# Nanobody mutations against a MarR family regulator

The target is a MarR family transcriptional regulator from Cytophagales, possibly one domain of it.

Target sequence: MTEREFDIIDELYFVTSFRQLADALNLPLEELSAGLQALARQGYIKCFYPDPDTEVEYNPVNFNQQCAQYYYLATKKGLMIHNSR

Starting nanobody, numbered sequentially: EVQLVESGGGLVQPGGSLRLSCAASGFTLSRYIMSWVRQAPGKGLEWIGRIGLSGRPRYNPSLKSLVTISRDNSKNTLYLQMNSLRAEDTATYYCARLDVGKIISPRITFDSFYWGQGTTVTVSS

Folding the sequences together gives this model.
Amino acid sequence: MTEREFDIIDELYFVTSFRQLADALNLPLEELSAGLQALARQGYIKCFYPDPDTEVEYNPVNFNQQCAQYYYLATKKGLMIHNSR
Amino acid sequence: EVQLVESGGGLVQPGGSLRLSCAASGFTLSRYIMSWVRQAPGKGLEWIGRIGLSGRPRYNPSLKSLVTISRDNSKNTLYLQMNSLRAEDTATYYCARLDVGKIISPRITFDSFYWGQGTTVTVSS
């Protein structure tokens, strides 16, 4: 798990919007979306849209276009790896 | 044996400040997400904020301007600084440790935490 991925999961104990993450981490939006894609591909986060209660599956084809509209939550798998560091 | 012991509660006048401490034993504080939670008399639990493994605190938006969460890893102690206290801040204040192994639902709930005994803060003239 990279330092960026660690910091992103540290914000995702509870459901958090893309905008809230960008503000909290003070990351360029491109870096945040790349980190979120890497985490989603590994099964470490879930995505929600159009509201924080409606889960959507990660789709690598459209993720870059959609990710700024999503809410995110760390999975138990992601939290376990995060806590093992 | 895991223990969380809150202290620093007491009587404070409106507009005053107070710093609560949570001394942790039996585990390394900085390896867990830690939270402060309060319960006003006759009310439910209210989440105040958390501090993650990165050391970054995050707060309930309604309390963000009034509270600061910090930790001192050398003392294995979590702190809650409260300012500009009001009568409505009268509550029992708890520190809590997230136990990831206790997460059984898609979302973290209060049942996923190990709780301290609490310390009581009374804000009164």
């Amino acid at each position: 798990m990279t330092e960026r991925e660690f910091d992103i999961i540290d914000e995702l104990y509870f459901v958090t919007s893309f905008r809230q993450l960008a503000d909290a981490l003070n990351l360029p939006l491109e870096e945040l979306s790349a980190g979120l894609q890497a985490l989603a591909r590994q099964g470490y986060i879930k995505c929600f849209y159009p509201d924080p209660d409606t889960e959507v599956e990660y789709n690598p084809v459209n993720f870059n276009q959609q990710c700024a509209q999503y809410y995110y939550l760390a999975t138990k798998k992601g939290l376990m790896i995060h806590n093992s560091r | 044996e895991v223990q969380l012991v809150e202290s620093g509660g007491g009587l404070v006048q409106p507009g005053g400040s107070l710093r609560l401490s949570c001394a942790a034993s039996g585990f390394t504080l900085s390896r867990y997400i830690m939270s402060w939670v309060r319960q006003a008399p006759g009310k439910g639990l209210e989440w105040i904020g958390r501090i993650g493994l990165s050391g970054r605190p995050r707060y309930n938006p309604s309390l963000k301007s009034l509270v600061t969460i910090s930790r001192d890893n050398s003392k294995n102690t979590l702190y809650l600084q409260m300012n500009s206290l009001r009568a409505e801040d009268t509550a029992t204040y708890y520190c809590a440790r997230l136990d990831v192994g206790k997460i059984i639902s898609p979302r973290i709930t209060f049942d996923s935490f190990y709780w301290g005994q609490g310390t009581t803060v009374t804000v009164s003239s």

Nothing here is measured: every structure and outcome is a computed prediction.

1. Relative to the starting nanobody, our first template, tyrosine in place of Arg107 in CDR3 is predicted to bind worse. The arginine rests against target Val15 and Leu73, hydrogen-bonds to the target's Pro52 backbone and forms a salt bridge with its Asp53. Tyrosine cannot supply that charge, but the mutant has no reliable pose, so this explanation is tentative.

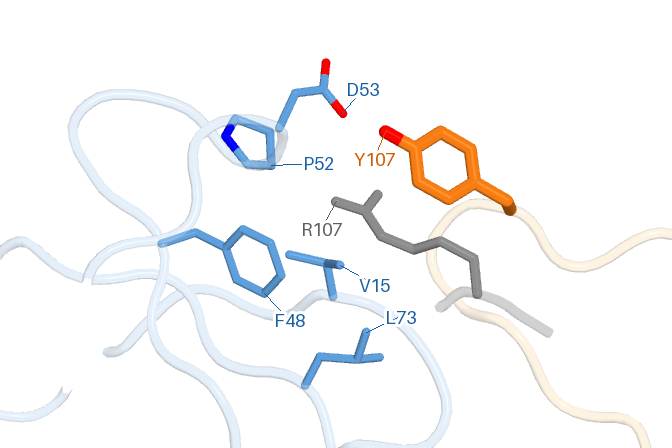
Tyrosine (orange) in place of Arg107 (gray), overlaid on the template's pose near target Val15, Pro52, Asp53 and Leu73 (blue). Here and below, any dashes link polar atoms that lie close in one sampled model; some don't hold up in repeat predictions, and the text doesn't count them.

2. The mutant with aspartate in place of Pro106 in CDR3 should, by prediction, bind more avidly than the template. Proline only grazes target Lys46 and Leu73. Aspartate forms a salt bridge with that lysine, sits against target Thr75 and hydrogen-bonds to the target's Lys76 backbone, so an acid seems suited to this basic patch. Binder Gly101 also gains a backbone bond to Lys76, while Arg107 loses target Val15 and Asp53. This becomes the template.

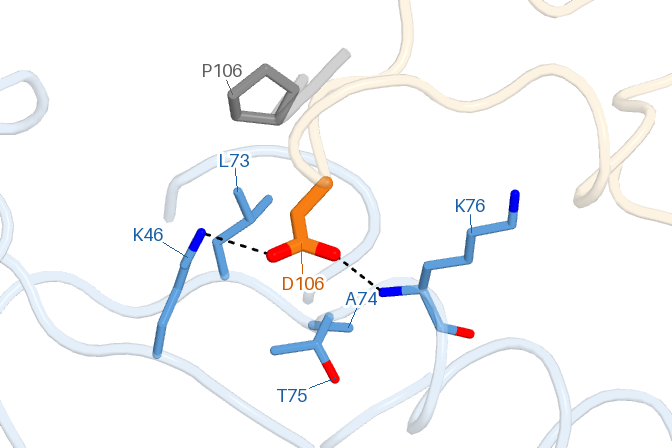
Aspartate in place of Pro106, with target Lys46, Thr75 and Lys76.

3. Were the binder to take on serine in place of Arg107, the predicted result would be a loss of binding. The arginine now lies against target Phe48 and Leu73, and serine makes no lasting contact. With the salt bridge already gone, the long side chain's packing probably matters in itself.

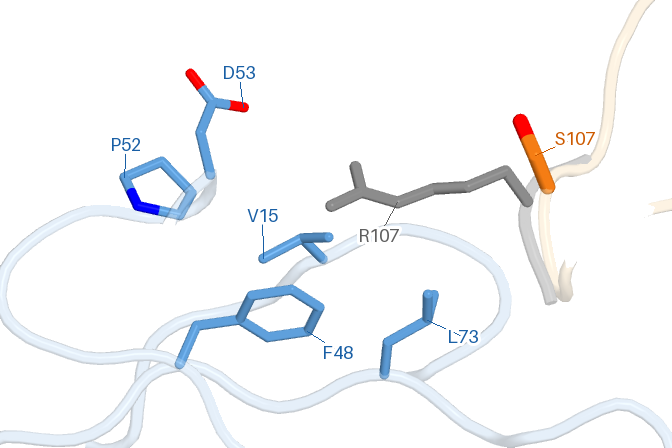
Serine in place of Arg107, with target Phe48 and Leu73.

4. Take isoleucine in place of Leu53, glutamine in place of Arg56, asparagine in place of Arg58 and tyrosine in place of Gly101. If I had to sum up the prediction in a word, it'd be worse. The two CDR2 arginines give up their salt bridges to the target's acidic Asp7, Asp10 and Glu11. Position 53 loses target Asn83, and position 101 its backbone bond to target Lys76. Lost charge pairing is a plausible cause, though it isn't isolated.

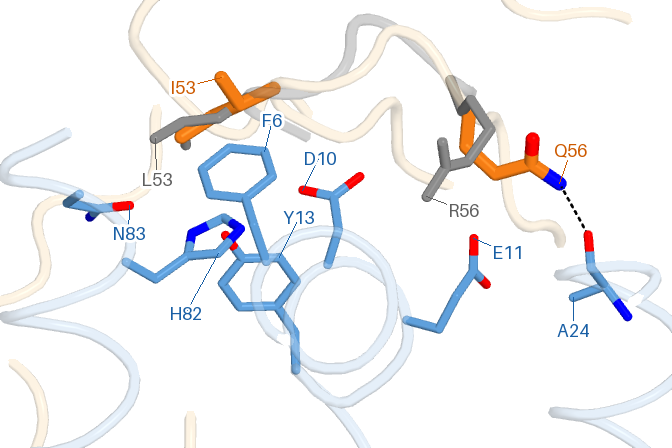
Isoleucine in place of Leu53 and glutamine in place of Arg56, with target Phe6, Asp10, Glu11 and His82.

5. Seemingly, with tryptophan in place of Ser105, modelled affinity is about the same as the template's. Either residue at this CDR3 position merely brushes target Lys46, so the large ring apparently finds nothing to bury itself against. The template keeps serine.

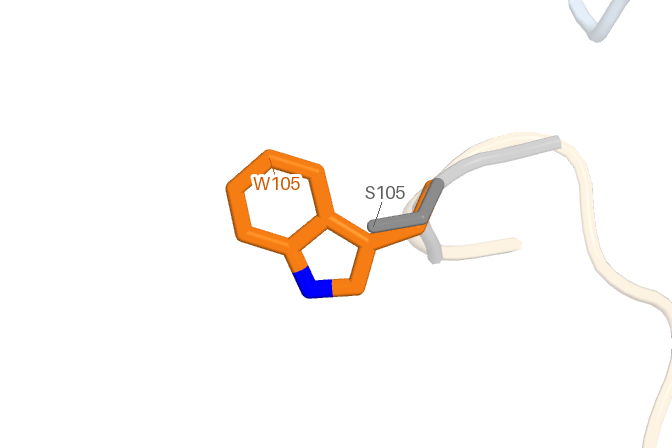
Tryptophan in place of Ser105, with no target residue near enough to draw.

6. Relative to the template, leucine in place of Ile33 in CDR1 is predicted to bind better. Both contact target Tyr13, but binder Leu98 now settles against that ring while binder Arg50 leaves it. Moving the side chain's branch point may improve the hydrophobic fit around the tyrosine. The mutation is carried forward.

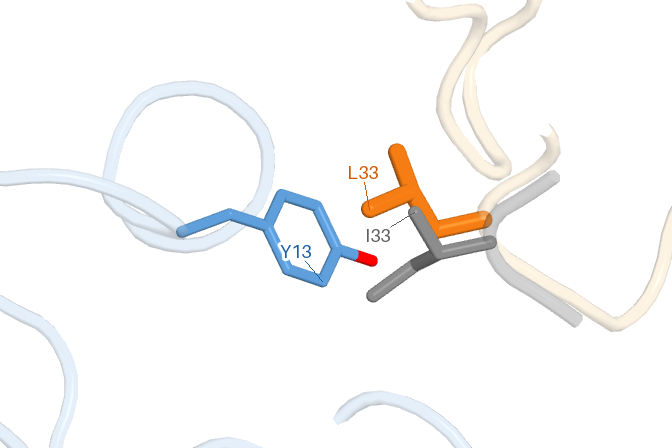
Leucine in place of Ile33, with target Tyr13.

7. The mutant with leucine in place of Gly52, valine in place of Leu53, lysine in place of Arg56 and glutamine in place of Val100 is expected to bind far less avidly than the template. Leu52 adds packing on target Asp10 and Tyr13, but Val53 loses target Phe6 and Asn83, and Lys56 bridges only to target Glu11. Polar Gln100 gives up the hydrophobic packing on target Leu79 and Met80. Together, the losses appear to swamp the added contact.

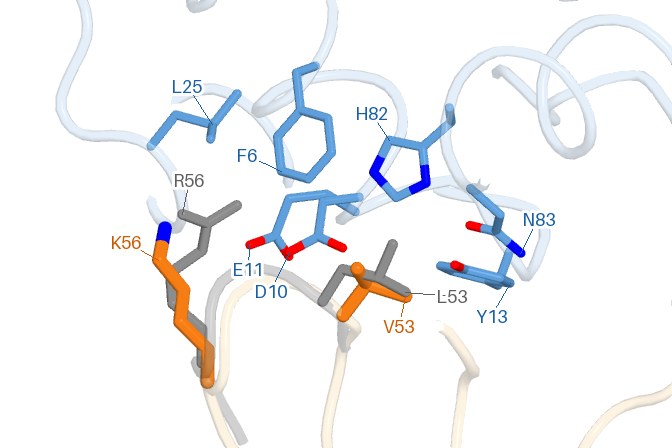
Valine in place of Leu53 and lysine in place of Arg56, with target Phe6, Asp10, Glu11 and His82.

8. Were the binder to take on tyrosine in place of Gly52 in CDR2, the computed result would be essentially no change in binding. The ring lies against target Asp10 and Tyr13, where glycine offers almost nothing. Meanwhile, target Asn83 trades packing with binder Leu53 for a backbone bond with binder Arg31. Filling this space is apparently not enough, and the template stands.

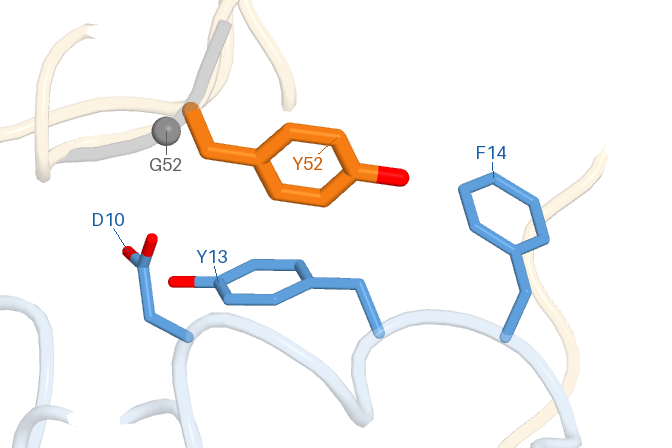
Tyrosine in place of Gly52, with target Asp10, Tyr13 and Phe14.

9. Take leucine in place of Gly52, threonine in place of Pro57, histidine in place of Arg58 and aspartate in place of Ser105. In a word, the prediction is better. Leu52 fits against target Asp10, Glu11 and Tyr13. His58 hydrogen-bonds to that glutamate, replacing a salt bridge, and binder Arg56 gains packing on it. Thr57 and Asp105 make little or no contact, so I suspect positions 52 and 58, though this mutant cannot separate them. All four mutations enter the template.

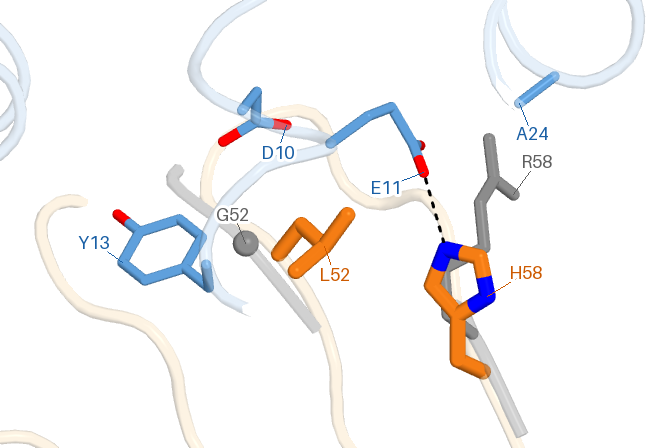
Leucine in place of Gly52 and histidine in place of Arg58, with target Asp10, Glu11 and Tyr13.

10. With histidine in place of Leu52, leucine in place of Ser54, tryptophan in place of Val100 and tyrosine in place of Ile103, modelled affinity is seemingly far lower than the template's. Leu54 lacks the hydroxyl that bonds to target Asp10, and His52 loses target Glu11. Trp100 meets target Asn83 instead of Leu79 and Met80, while Tyr103 exchanges a backbone bond to target Lys76 for packing. The extra bulk may disturb a close fit.

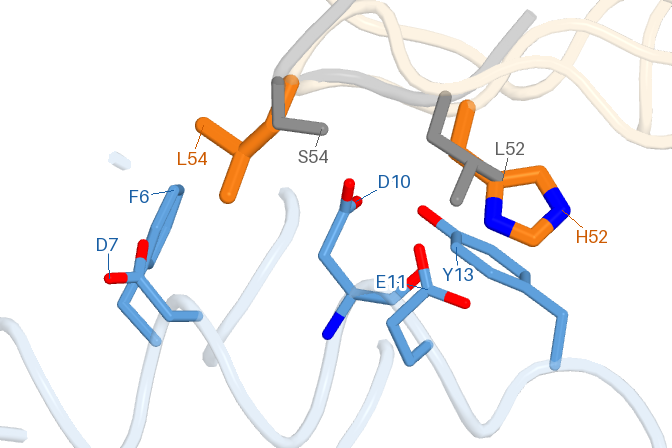
Histidine in place of Leu52 and leucine in place of Ser54, with target Phe6, Asp10 and Tyr13.

11. Relative to the template, valine in place of Arg56 is predicted to bind worse. Arginine forms salt bridges with target Asp10 and Glu11 and hydrogen-bonds to the target's Asp7 backbone. Valine scarcely reaches the glutamate, suggesting that this acidic helix calls for a long, positively charged partner.

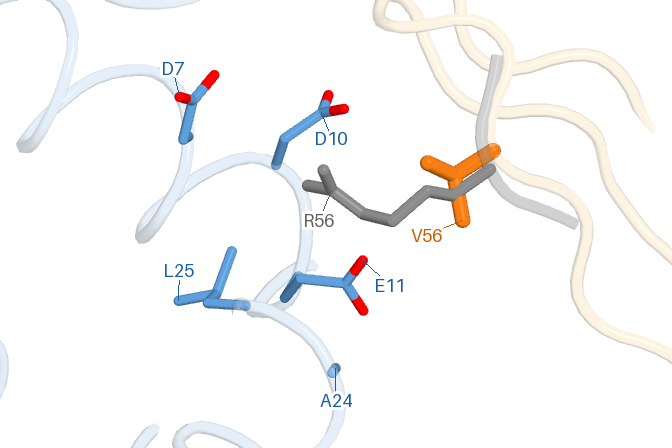
Valine in place of Arg56, with target Asp7, Asp10 and Glu11.

12. The mutant with isoleucine in place of each of Leu33, Leu52 and Leu53, plus valine in place of Ile103, should bind far less avidly than the template, going by the prediction. Position 52 loses target Glu11 and Tyr13, position 53 loses target Phe6 and His82, and binder Arg56 lets go of target Asp7 and Asp10. Positions 33 and 103 keep their contacts. These swaps look conservative, but branching next to the backbone may fit this stretch of CDR2 poorly.

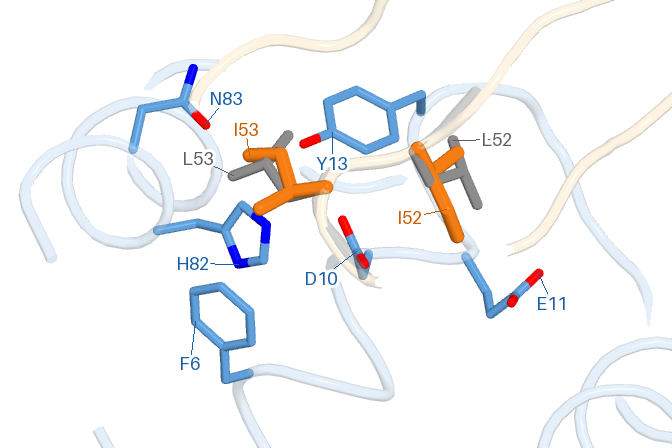
Isoleucine in place of both Leu52 and Leu53, with target Phe6, Asp10, Tyr13 and His82.

13. Were the binder to take on arginine in place of His58, the expected result would be a loss of binding. The salt bridge to target Glu11 returns, but binder Leu52 comes away from target Glu11 and Tyr13. This reversal isolates histidine's advantage in the current template, perhaps because it leaves room for the leucine to pack.

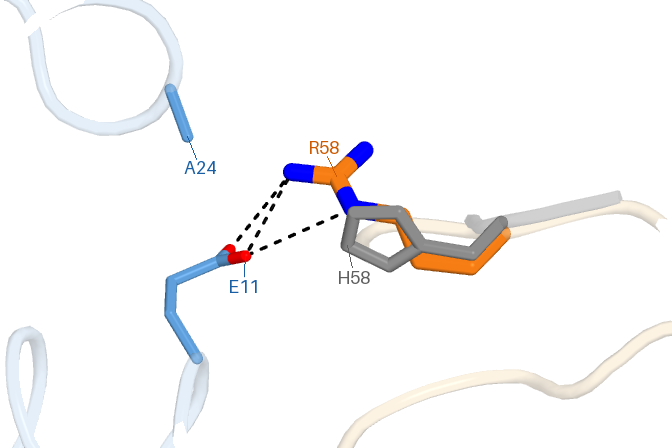
Arginine in place of His58, with target Glu11 and Ala24.

14. Take glycine in place of Arg50, glutamine in place of Leu52, and isoleucine in place of both Arg56 and Val100. If I had to sum up the prediction, it'd be far worse. Gly50 has no side chain to lay against target Phe14, Gln52 keeps only target Asp10, and Ile56 forms no salt bridges. Ile100 holds target Leu79 and Met80 and adds Asn83, so the damage more likely lies in CDR2.

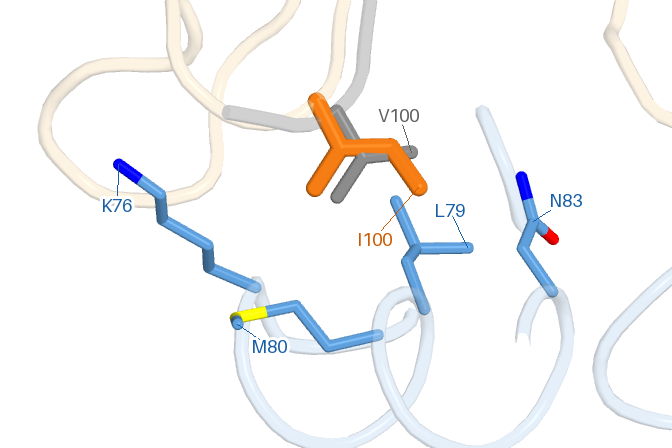
Isoleucine in place of Val100, with target Leu79, Met80 and Asn83.

15. Seemingly, with glutamine in place of Arg56, computed affinity is lower than the template's. Although polar and longer than valine, glutamine also just skims target Glu11 and loses the bonds to target Asp7 and Asp10. Polarity alone appears unable to replace arginine's charge and reach.

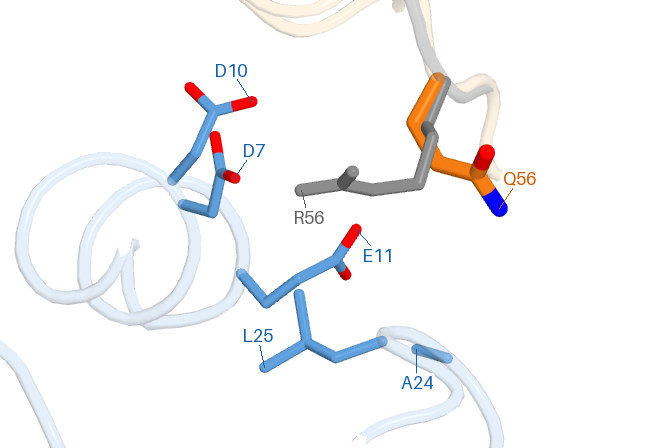
Glutamine in place of Arg56, with target Asp7, Asp10 and Glu11.

16. Relative to the template, a mutant with isoleucine in place of Leu33, glycine in place of Leu52, arginine in place of Ser54 and isoleucine in place of Val100 is predicted to bind worse. Arg54 gains salt bridges to target Glu3 and Asp7 but sacrifices serine's bonds to target Asp10. Binder Arg56 loses that aspartate too, the packing at position 52 disappears, and Ile100 trades target Met80 for Asn83. The new charge pairs apparently don't cover these losses.

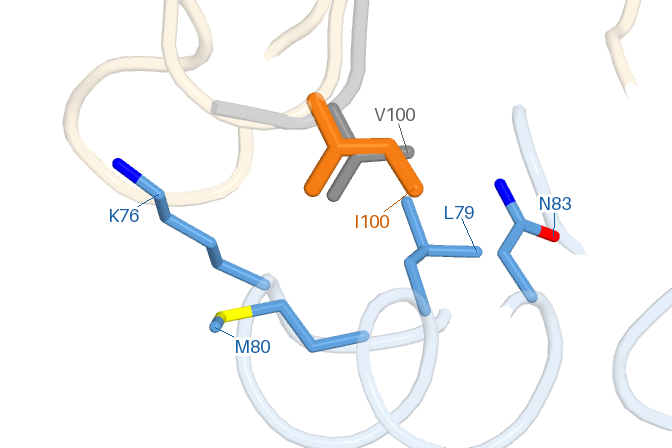
Isoleucine in place of Val100, with target Lys76, Leu79, Met80 and Asn83.

17. The mutant with glycine in place of Leu52, arginine in place of Leu53, isoleucine in place of Val100 and serine in place of Gly101 is expected to bind much as the template does. Arg53 preserves leucine's contacts and adds hydrogen bonds to the backbone of target His82 and Arg85. These may offset the lost packing at position 52 and the broken bridge between binder Arg56 and target Asp10. Ser101 retains the backbone bond to target Lys76. The template is unchanged.

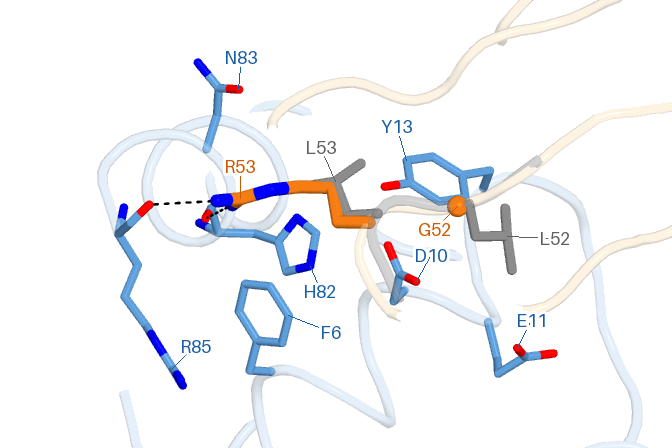
Arginine in place of Leu53 and glycine in place of Leu52, with target Phe6, Asp10, His82 and Arg85.

18. Were the binder to take on tryptophan in place of Arg50, arginine in place of Leu52, glutamate in place of Ile103 and serine in place of Ile108, the predicted result would be a large loss of binding. Trp50 still meets target Phe14, and Arg52 pairs with target Glu11. However, Ser108 abandons target Tyr13 and Phe14, and Glu103 loses the backbone bond to target Lys76. Stripping hydrophobic side chains from CDR3 probably contributes.

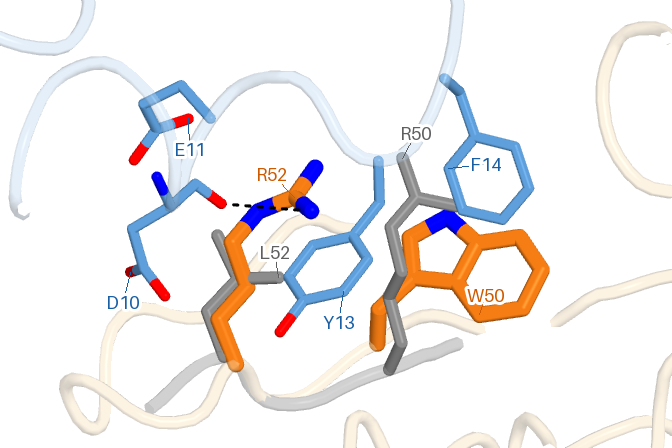
Arginine in place of Leu52 and tryptophan in place of Arg50, with target Glu11, Tyr13 and Phe14.

19. Take tyrosine in place of Arg56, aspartate in place of Val100, tyrosine in place of Ile103 and histidine in place of Asp106. Summed up briefly, the prediction is far worse. The mutant cannot be placed reliably, so its contacts are unknown. It does remove the salt-bridge partners of target Asp10, Glu11 and Lys46, and it puts a charge where valine meets target Leu79 and Met80. Any of these could hurt.

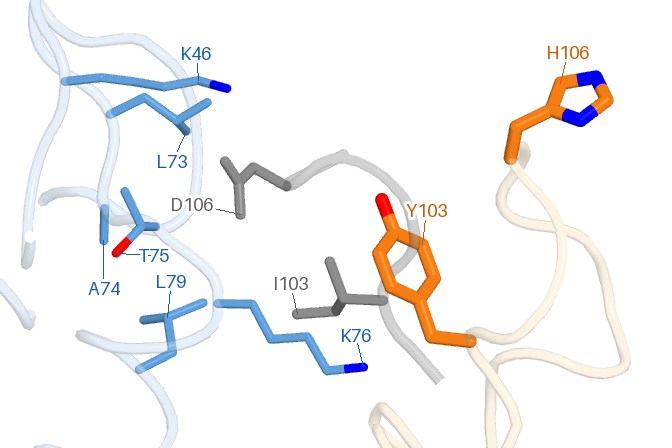
Histidine in place of Asp106 and tyrosine in place of Ile103, overlaid on the template's pose near target Lys46, Lys76 and Leu79.

The best design overall is mutant 9, which carries Leu33, Leu52, Thr57, His58, Asp105 and Asp106. It is predicted to bind far better than the start, and its interface is modelled with confidence.

Final sequence: EVQLVESGGGLVQPGGSLRLSCAASGFTLSRYLMSWVRQAPGKGLEWIGRILLSGRTHYNPSLKSLVTISRDNSKNTLYLQMNSLRAEDTATYYCARLDVGKIIDDRITFDSFYWGQGTTVTVSS

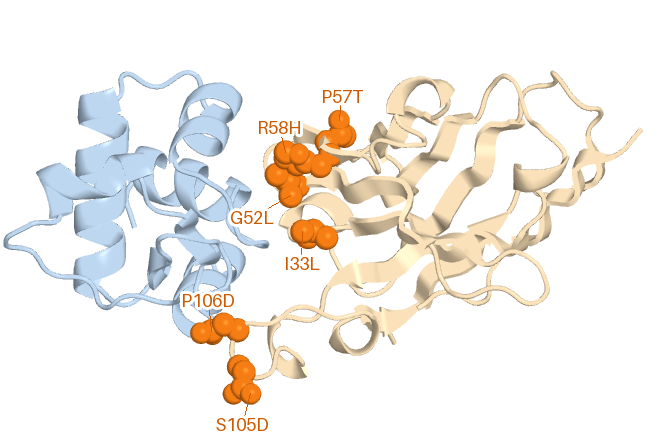
The final complex, with the target pale blue, the binder pale orange and side chains that differ from the start as orange spheres.

Against the target's acidic Asp7, Asp10 and Glu11, the predictions favor a CDR2 with arginine at 56, a small hydrogen-bond donor at 54, and histidine at 58 alongside leucine at 52. Position 53 should reach target Phe6 and His82, as leucine and arginine can. Target Tyr13 and Phe14 are best covered by binder Leu33, Arg50, Leu98 and Ile108.

In CDR3, they favor a compact hydrophobic residue at 100 against target Leu79 and Met80, backbone bonds from 101 and 103 to target Lys76, and aspartate at 106 beside target Lys46. Arginine at 107 beats both replacements tried, although it has no steady contact in the final model. Position 105 looks tolerant.

The predictions argue against neutral residues at 56, isoleucine at both 52 and 53, and combinations that put polar residues at 100 or 108. They also warn against adding a salt bridge at the expense of neighboring packing.